Mutating an antibody Fv against a TrmB family regulator

The target is a TrmB family transcriptional regulator from Archaeoglobi, possibly just one domain of it.

Target sequence: MMSIKQMAKTMDCKSFLQCFFGLNSEDVRVYEALSMGFERIEDISKFVGKKENSVYKSLQKLMISGLAYREKKVIEGGGYYFVYKPTPKSEIAREIENVLNELCEKVKSLMRDFLDSGPRLQGLRNLQ

Starting binder, with heavy (HC) and light (LC) chains each numbered sequentially: VH: QVQLVQSGAEVAKPGTSVKLSCKASGYFLLSPEIQWVKQRPGQGLEWIGTIQRINGDTGYAQKFQGKATLTADKSSKTVYMHLSSLASEDSAVYYCARFGLGFSLGKPYWGQGTSVTVSS VL: DIVMTQSHLSMSTSLGDPVSITCKASQDVDKLLAWYQQKPGQSPRRLIYSASNRSIGVPDRFTGSGAGTDFTFTISSVQAEDLAVYYCQQLLDFPATFGGGTKLEIK

Predicted complex (target, then binder):
């Protein structure tokens, strides 16, 4: 895991997804394929140049992470298949903003507790 | 801040049905599927099914086909699980959850659980 | 369905001792595996995601390892507050099945 300083120096859209969602570069390529409108595993597989089972694993990671979803398409006469779609970017951005705000509020609370404690008494309590 | 808040405990007679709710508080969480999990007293966790709030699509474990029905109301940020034809084996705590594979983004959320007791 | 098997229903250990809990998948789940801790009366808490990564706020004594079908969860030095049931869960495919659970008891 990179430090915050390293992330600030090297952060881009790809490294952000890798760091914050636990995705590898293949997963990000699959997400990019979804963003370009590829919906079927076989089509995504051809586009990214990876086997279908590797693409399936990446899609599962994306879905659990909230970056993708799927639609079941029922075939007339029985059977079904899935199409995969990227989560709308506005909703991803809103979730990211919510998490950052929660972290910021937590840090502010910890800082307030630290400042209120004073070095003389609270420092000793915290070392216990 | 996001929480999954579930409806209160239910006591029901055999042969009846109950409808459990799970509401996301805070900002709308569209994309992760909302999952449902059963846990009988003193027993393990059992995956029931999943629902995608964005489109209402569902999936169920074979054991729960016909027993559980999942629906979603986008406007109220609420998903529901309907349990039909209640029997004693349906007495359990039912959790709604968002699973996750991420550190802070894409982290999991679990509801507090809803107890269902089926008794005559 | 992918069957997740935890070979031990319970394990007894002494405070300060290491303990390892195993989980086996009926087919390759890559690293799409989570470990949960559940204390009485509480919802499950994720400790490990993607087989080996600690969730935020999880102490260093908790570790996970493995990939494919064989996974191990280890507590390097058991503390009193670690009394709980531990579950593995695969997240490769739905149903996202759980292991049967391993109850950790303190001698």
């Amino acid at each position: 895991m990179m430090s915050i300083k390293q992330m600030a120096k090297t952060m881009d859209c790809k490294s952000f997804l890798q760091c914050f969602f636990g995705l590898n570069s293949e997963d990000v390529r699959v997400y990019e394929a979804l963003s370009m409108g590829f919906e079927r595993i076989e089509d995504i597989s051809k586009f990214v140049g990876k086997k279908e089972n590797s693409v399936y694993k990446s899609l599962q990671k994306l879905m659990i992470s909230g970056l993708a979803y799927r639609e079941k398409k029922v075939i007339e006469g029985g059977g079904y298949y899935f199409v995969y779609k990227p989560t709308p970017k506005s909703e991803i951005a809103r979730e990211i903003e919510n998490v950052l705000n929660e972290l910021c509020e937590k840090v502010k609370s910890l800082m307030r507790d630290f400042l209120d404690s004073g070095p003389r008494l609270q420092g000793l309590r915290n070392l216990q | 801040q996001v929480q999954l808040v579930q409806s209160g405990a239910e006591v029901a007679k055999p042969g009846t049905s109950v409808k459990l709710s799970c509401k996301a508080s805070g900002y709308f969480l569209l994309s992760p599927e909302i999952q449902w999990v059963k846990q009988r007293p003193g027993q393990g966790l059992e995956w029931i099914g999943t629902i995608q709030r964005i489109n209402g699509d569902t999936g169920y474990a074979q054991k729960f086909q016909g027993k559980a029905t999942l629906t979603a109301d986008k406007s109220s940020k609420t998903v529901y699980m309907h349990l039909s034809s209640l029997a004693s084996e349906d007495s359990a705590v039912y959790y709604c959850a968002r699973f996750g594979l991420g550190f802070s983004l894409g982290k999991p959320y679990w509801g507090q659980g809803t107890s269902v007791t089926v008794s005559s | 369905d992918i069957v997740m098997t935890q070979s031990h229903l319970s394990m007894s250990t002494s405070l300060g001792d290491p303990v390892s809990i195993t989980c086996k998948a009926s087919q390759d789940v890559d690293k799409l595996l989570a470990w949960y801790q559940q204390k009485p009366g509480q919802s499950p808490r994720r400790l490990i995601y993607s087989a080996s990564n600690r969730s935020i706020g999880v102490p260093d004594r908790f570790t996970g390892s493995g990939a494919g079908t064989d996974f191990t969860f280890t507590i390097s030095s058991v503390q009193a507050e670690d009394l709980a049931v531990y579950y593995c869960q695969q997240l490769l495919d739905f149903p996202a099945t759980f292991g049967g659970g391993t109850k950790l008891e303190i001698k």

All structures and binding effects here are computed, not measured.

Trial 1. Problem: Would you expect HC Gly100Ile to help the starting binder engage the target? Solution: No, it should hinder engagement greatly. This CDR-H3 glycine grazes target Ile64, and with isoleucine no reliable pose emerges. The loop may need glycine's small size or backbone freedom. The starting design remains the template, the best design so far.

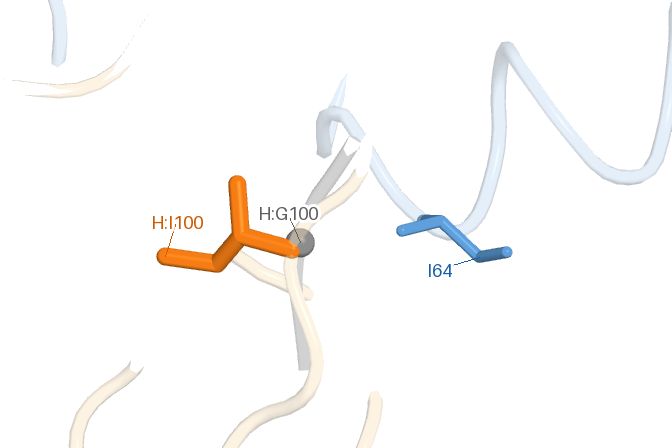
HC Gly100Ile near target Ile64, with the old side chain gray, the new one orange and the target blue. Only one of the repeated predictions is pictured each time, with dashes for its possible hydrogen bonds; the discussion ignores those that don't recur across predictions.

Trial 2. Problem: What happens to binding in the HC Gln52Phe, HC Gly100Asn variant? Solution: Predicted binding drops sharply, and the pose becomes uncertain. In CDR-H2, Gln52 hydrogen-bonds to the backbone of target Arg70, which a phenylalanine side chain cannot do. Either mutation could be responsible, though both replacements of Gly100 now accompany a large loss. Neither is kept.

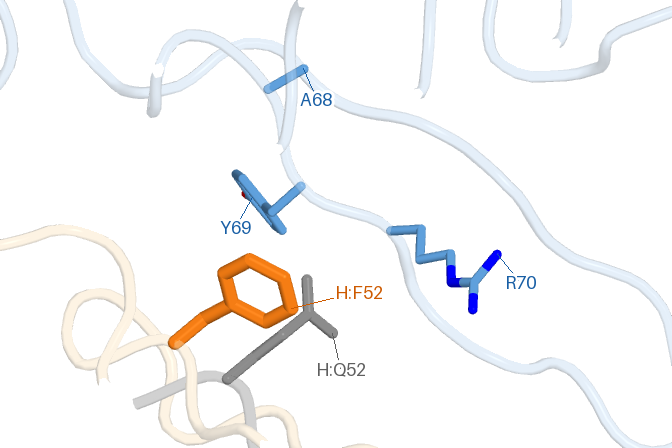
HC Gln52Phe beside target Ala68, Tyr69 and Arg70.

Trial 3. Problem: Does HC Gly106Ser confer improved recognition of the target? Solution: No, predicted recognition is essentially unaffected. Serine rests against target Phe21 and Ser65, which this CDR-H3 glycine only brushes. HC Leu29 gains contact with target Glu91, but HC Phe103 leaves target Met1 and LC Phe94 leaves target Ile64, perhaps cancelling the gains. The template stands.

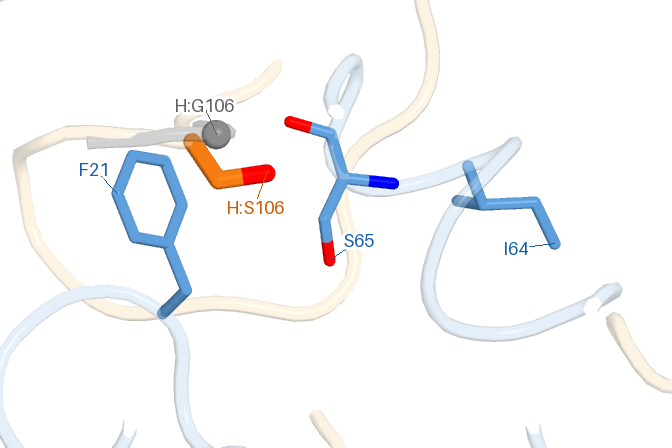
HC Gly106Ser with target Phe21, Ile64 and Ser65.

Trial 4. Problem: Could you help me understand how LC Asp30Glu, Leu91Ala and Asp93Ser together affect recognition? Solution: Predicted recognition suffers. In CDR-L1, the longer acid moves its salt bridge from target Lys57 to Lys61. In CDR-L3, alanine loses most of the packing on target Ile64, and serine drops the hydrogen bond to target Tyr56. The pose shifts and HC contacts rearrange, so no single cause stands out. The set is discarded.

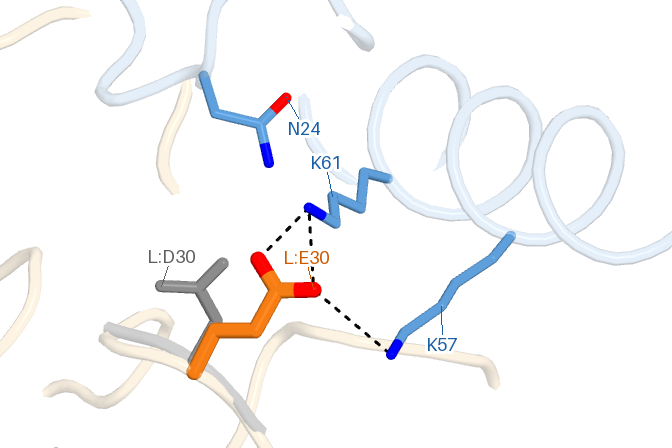
LC Asp30Glu with target Asn24, Lys57 and Lys61, the old binder overlaid on the new pose.

Trial 5. Problem: Would you expect HC Glu33Gln to help the binder engage the target? Solution: Yes, it should help. Both residues at this CDR-H1 position only skim target Met63, so direct contacts do not explain the gain. Nearby, HC Leu29 packs against target Glu91 and the HC Leu30 backbone hydrogen-bonds to it. Removing a charge at the interface may ease burial. This variant becomes the template.

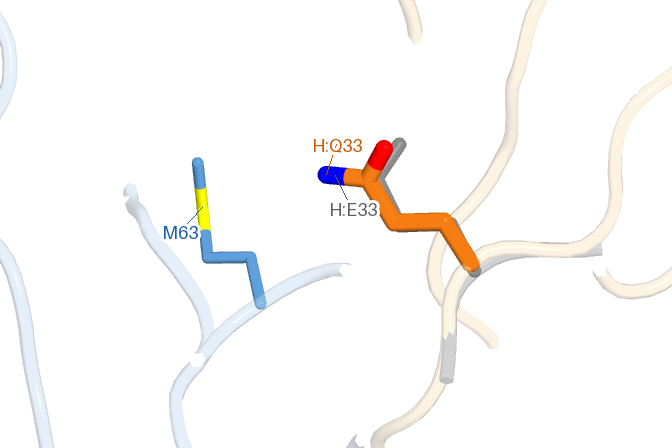
HC Glu33Gln near target Met63.

Trial 6. Problem: What happens to binding with LC Leu91Val? Solution: It likely stays put. In the current template, this CDR-L3 leucine only lightly touches target Gln60 and Ile64, and valine still grazes Ile64. Shortening such a loosely engaged side chain apparently costs little. The template is unchanged.

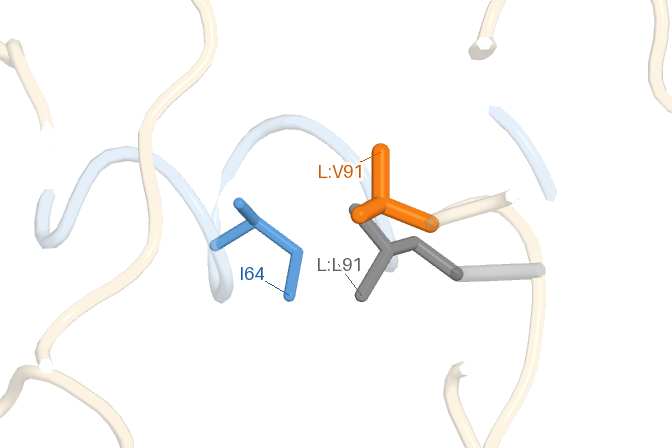
LC Leu91Val near target Ile64.

Trial 7. Problem: Do HC Phe99Leu, HC Leu105Phe and LC Phe94Glu confer improved recognition? Solution: Yes, predicted recognition improves. In CDR-H3, Leu99 packs on target Ile64 more closely than phenylalanine did. Phe105 keeps the greasy patch of target Phe16, Phe20, Phe21, Ile96 and Val99, trading Glu95 for Leu100. In CDR-L3, Glu94 exchanges packing on Ile64 for a salt bridge to target Arg70, which HC Asp57 now also pairs with. Charge pairing plausibly helps, but credit cannot be divided. All three enter the template.

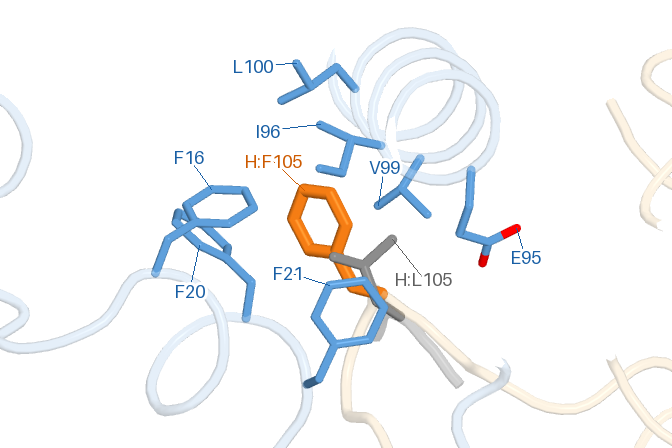
HC Leu105Phe among target Phe16, Phe20, Phe21, Glu95, Ile96, Val99 and Leu100.

Trial 8. Problem: How do HC Ser31Thr, HC Gly59Asp and LC Leu91Val affect recognition? Solution: It looks essentially the same in the prediction. Threonine in CDR-H1 keeps target Tyr69 and Thr87 but swaps hydrogen bonds to target Glu91 for one to the Gly66 backbone. Val91 packs on target Ile64. Asp59 in CDR-H2 forms a salt bridge to target Arg70 while HC Asp57 loses its own, suggesting that the acids compete. None is carried forward.

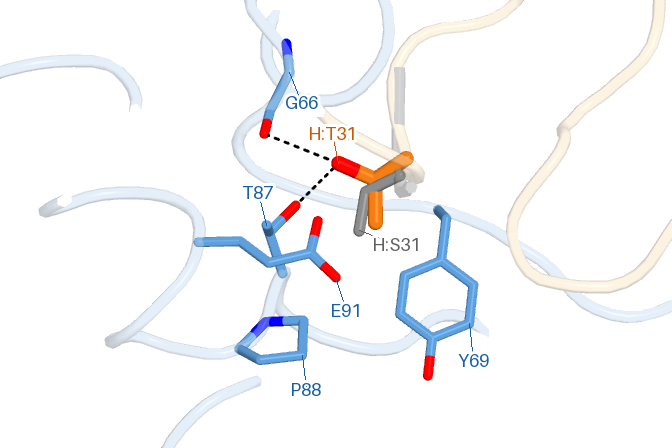
HC Ser31Thr with target Gly66, Tyr69, Thr87, Pro88 and Glu91.

Trial 9. Problem: Would you expect LC Leu91Tyr and LC Asp93Arg to help engagement? Solution: No, modelled engagement seems unaffected. The larger tyrosine packs on target Ile64. Arginine still lies against target Tyr56, but hydrogen-bonds to target Asn53 instead. This part of CDR-L3 appears to accept both bulk and a charge reversal. The template stands.

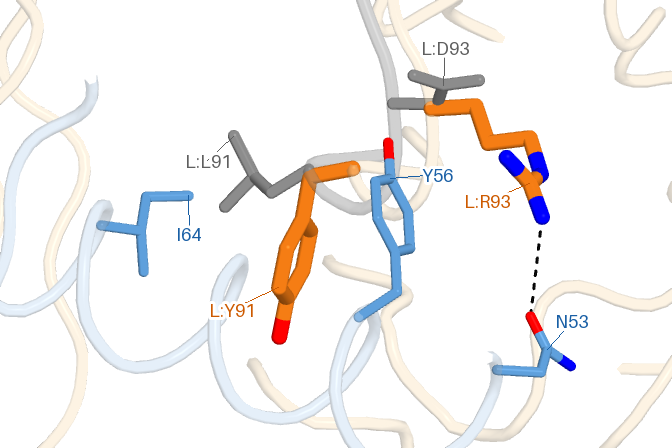
LC Asp93Arg and Leu91Tyr with target Asn53, Tyr56 and Ile64.

Trial 10. Problem: What happens to binding in the HC Arg98Lys variant? Solution: It likely stays about level. At the base of CDR-H3, arginine forms a salt bridge with target Glu95, whereas the shorter lysine holds no lasting contact. HC Leu99 also slips off target Ile64. The bridge therefore seems dispensable here, although the template retains arginine.

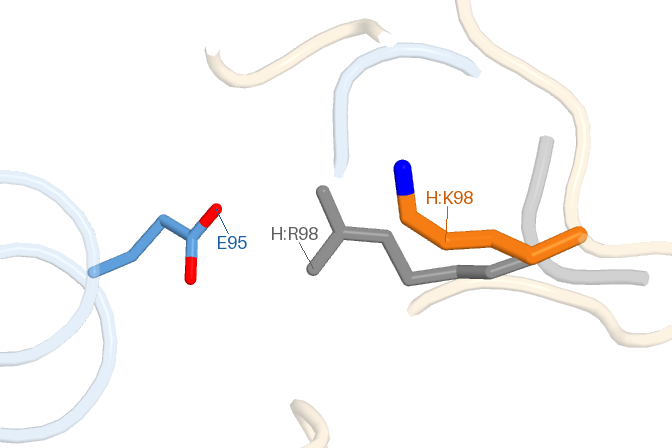
HC Arg98Lys near target Glu95.

Trial 11. Problem: Do HC Leu99Phe, Ser104Thr and Phe105Tyr confer improved recognition? Solution: No, computed recognition hardly changes. Within CDR-H3, Phe99 only brushes target Ile64, and Thr104 loses serine's faint touch on target Val99. Tyr105 largely leaves the hydrophobic patch, perhaps because its hydroxyl is hard to bury. HC Phe103 gains target Leu103, while LC Asp30 loses its bridge to target Lys57. The contacts do not explain why these losses cost so little. The template is retained.

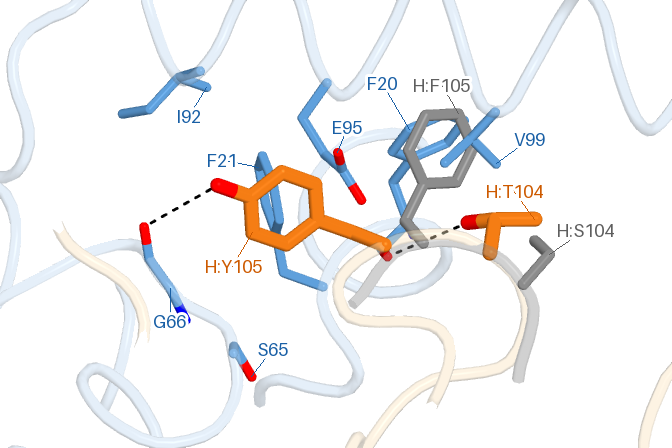
HC Phe105Tyr and Ser104Thr near target Phe20, Phe21, Glu95 and Val99.

Trial 12. Problem: I wonder how HC Leu99Pro and HC Tyr109Phe affect recognition. Solution: Predicted recognition looks much the same. Proline packs on target Ile64 as leucine does, so CDR-H3 seems to tolerate its rigid ring here. Position 109, at the loop's end, has no consistent target contact with or without its hydroxyl. Neither mutation is kept.

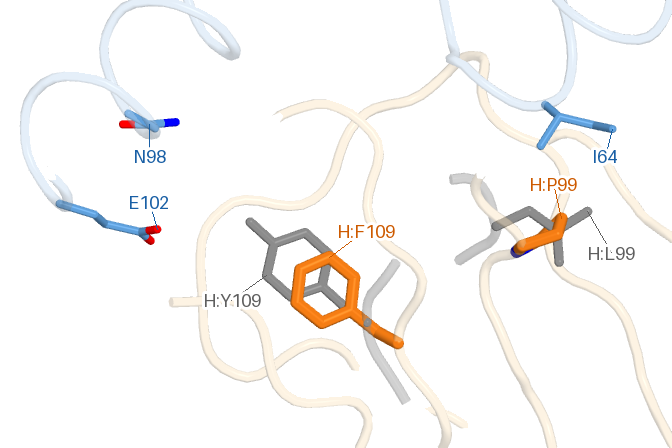
HC Leu99Pro and Tyr109Phe with target Ile64, Asn98 and Glu102.

Trial 13. Problem: Would you expect HC Leu30Ile and HC Pro32Ala to help engagement? Solution: Yes, they should help. In CDR-H1, Ile30 packs on target Glu91 in place of a backbone hydrogen bond, and Ala32 gives up proline's light contact with target Gly66 and Glu91. Between them, HC Ser31 gains a hydrogen bond to the Gly66 backbone, though HC Leu99 loosens from target Ile64. The loop may settle better, but neither mutation is tested alone. Both join the template.

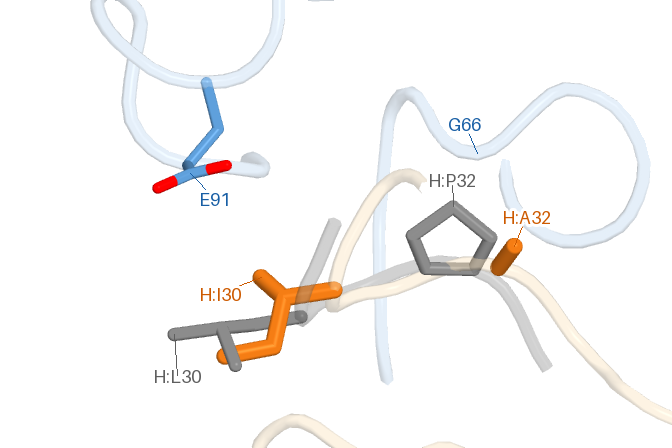
HC Leu30Ile and Pro32Ala with target Gly66 and Glu91.

Trial 14. Problem: What happens to binding with HC Thr58Tyr, Arg98Lys and Leu101Val? Solution: It likely goes down. Tyr58 in CDR-H2 loses the backbone hydrogen bond to target Arg70, and Lys98 again forfeits the bridge to target Glu95. Val101 in CDR-H3 keeps target Ile64 but no longer reaches Lys61. Because Arg98Lys alone was neutral on an earlier template, the other two mutations, or the combination, are likelier causes. All are dropped.

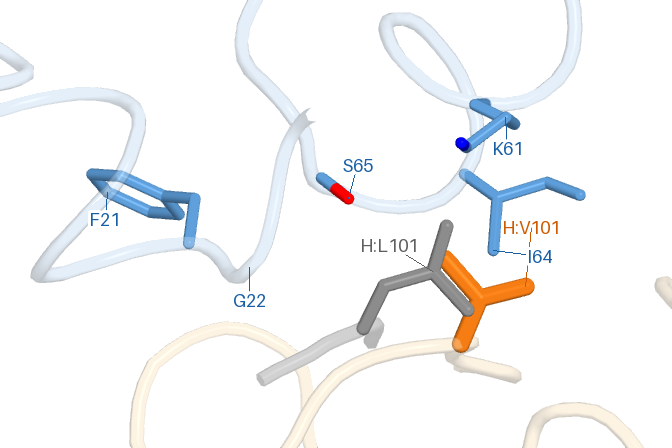
HC Leu101Val with target Phe21, Gly22, Lys61, Ile64 and Ser65.

Trial 15. Problem: Do HC Leu99Phe, HC Phe105Leu and LC Leu92Ile confer improved recognition? Solution: No, recognition is predicted to stay similar. Position 99 grazes target Ile64 either way, and Ile92 in CDR-L3 packs on target Lys57 as leucine does. Phe105 has no stable contact in this template, while leucine regains target Phe20, Phe21, Ile96 and Val99. That extra packing brings no evident benefit, and the template stands.

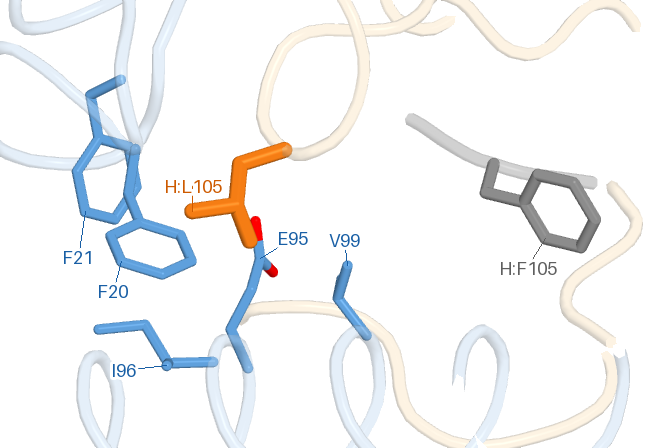
HC Phe105Leu with target Phe20, Phe21, Glu95, Ile96 and Val99, the old binder overlaid on the new pose.

Trial 16. Problem: Can you explain how HC Gly59Asp and HC Phe103Leu affect recognition? Solution: The predicted change is negligible. Asp59, like glycine, only skims target Arg70, while HC Asp57 trades its bridge to Arg70 for a hydrogen bond to the target Lys72 backbone. In CDR-H3, Leu103 loses the ring's packing on target Phe20 and Val99, which thus seems nonessential. The template is unchanged.

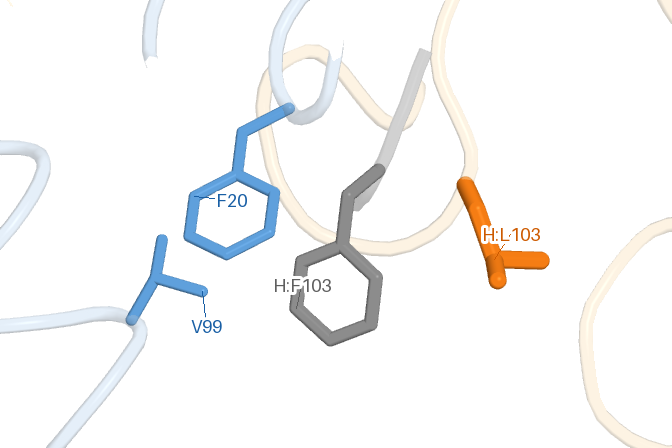
HC Phe103Leu near target Phe20 and Val99.

The best design is the template from trial 13, with a confidently modelled interface and predicted binding far better than at the start. It carries HC Leu30Ile, Pro32Ala, Glu33Gln, Phe99Leu and Leu105Phe, plus LC Phe94Glu.

Final sequence: VH: QVQLVQSGAEVAKPGTSVKLSCKASGYFLISAQIQWVKQRPGQGLEWIGTIQRINGDTGYAQKFQGKATLTADKSSKTVYMHLSSLASEDSAVYYCARLGLGFSFGKPYWGQGTSVTVSS VL: DIVMTQSHLSMSTSLGDPVSITCKASQDVDKLLAWYQQKPGQSPRRLIYSASNRSIGVPDRFTGSGAGTDFTFTISSVQAEDLAVYYCQQLLDEPATFGGGTKLEIK

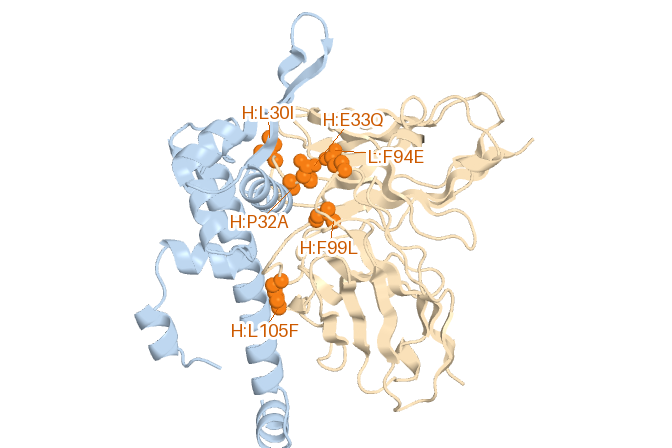
The final complex, with the target pale blue, the binder pale orange and side chains that differ from the start as orange spheres.

What does this target want? The predictions favor polar partners along its Tyr69–Arg70 strand: HC Gln52 and Asn55 bond to the Arg70 backbone, while the acids HC Asp57 and LC Glu94 pair with its side chain. Around target Gly66, Thr87 and Glu91, they favor aromatic and aliphatic packing from HC Tyr27, Leu29 and Ile30, with a small hydroxyl at HC 31. Neutral glutamine is preferred to glutamate at HC 33.

Target Lys61 and Ile64 suit leucine at HC 101, and target Lys57 meets LC Asp30 and Leu92. The patch around target Phe20 and Val99 accepts hydrophobic residues at HC 103 and 105, although packing there tracks predicted binding poorly. HC 99 and LC 91 tolerate varied side chains.

Above all, the predictions argue against replacing HC Gly100. With less certainty, since the mutations came in groups, they also disfavor aromatics at HC 52 or 58, shortening HC Leu101, and combining a longer acid at LC 30 with smaller side chains at LC 91 and 93.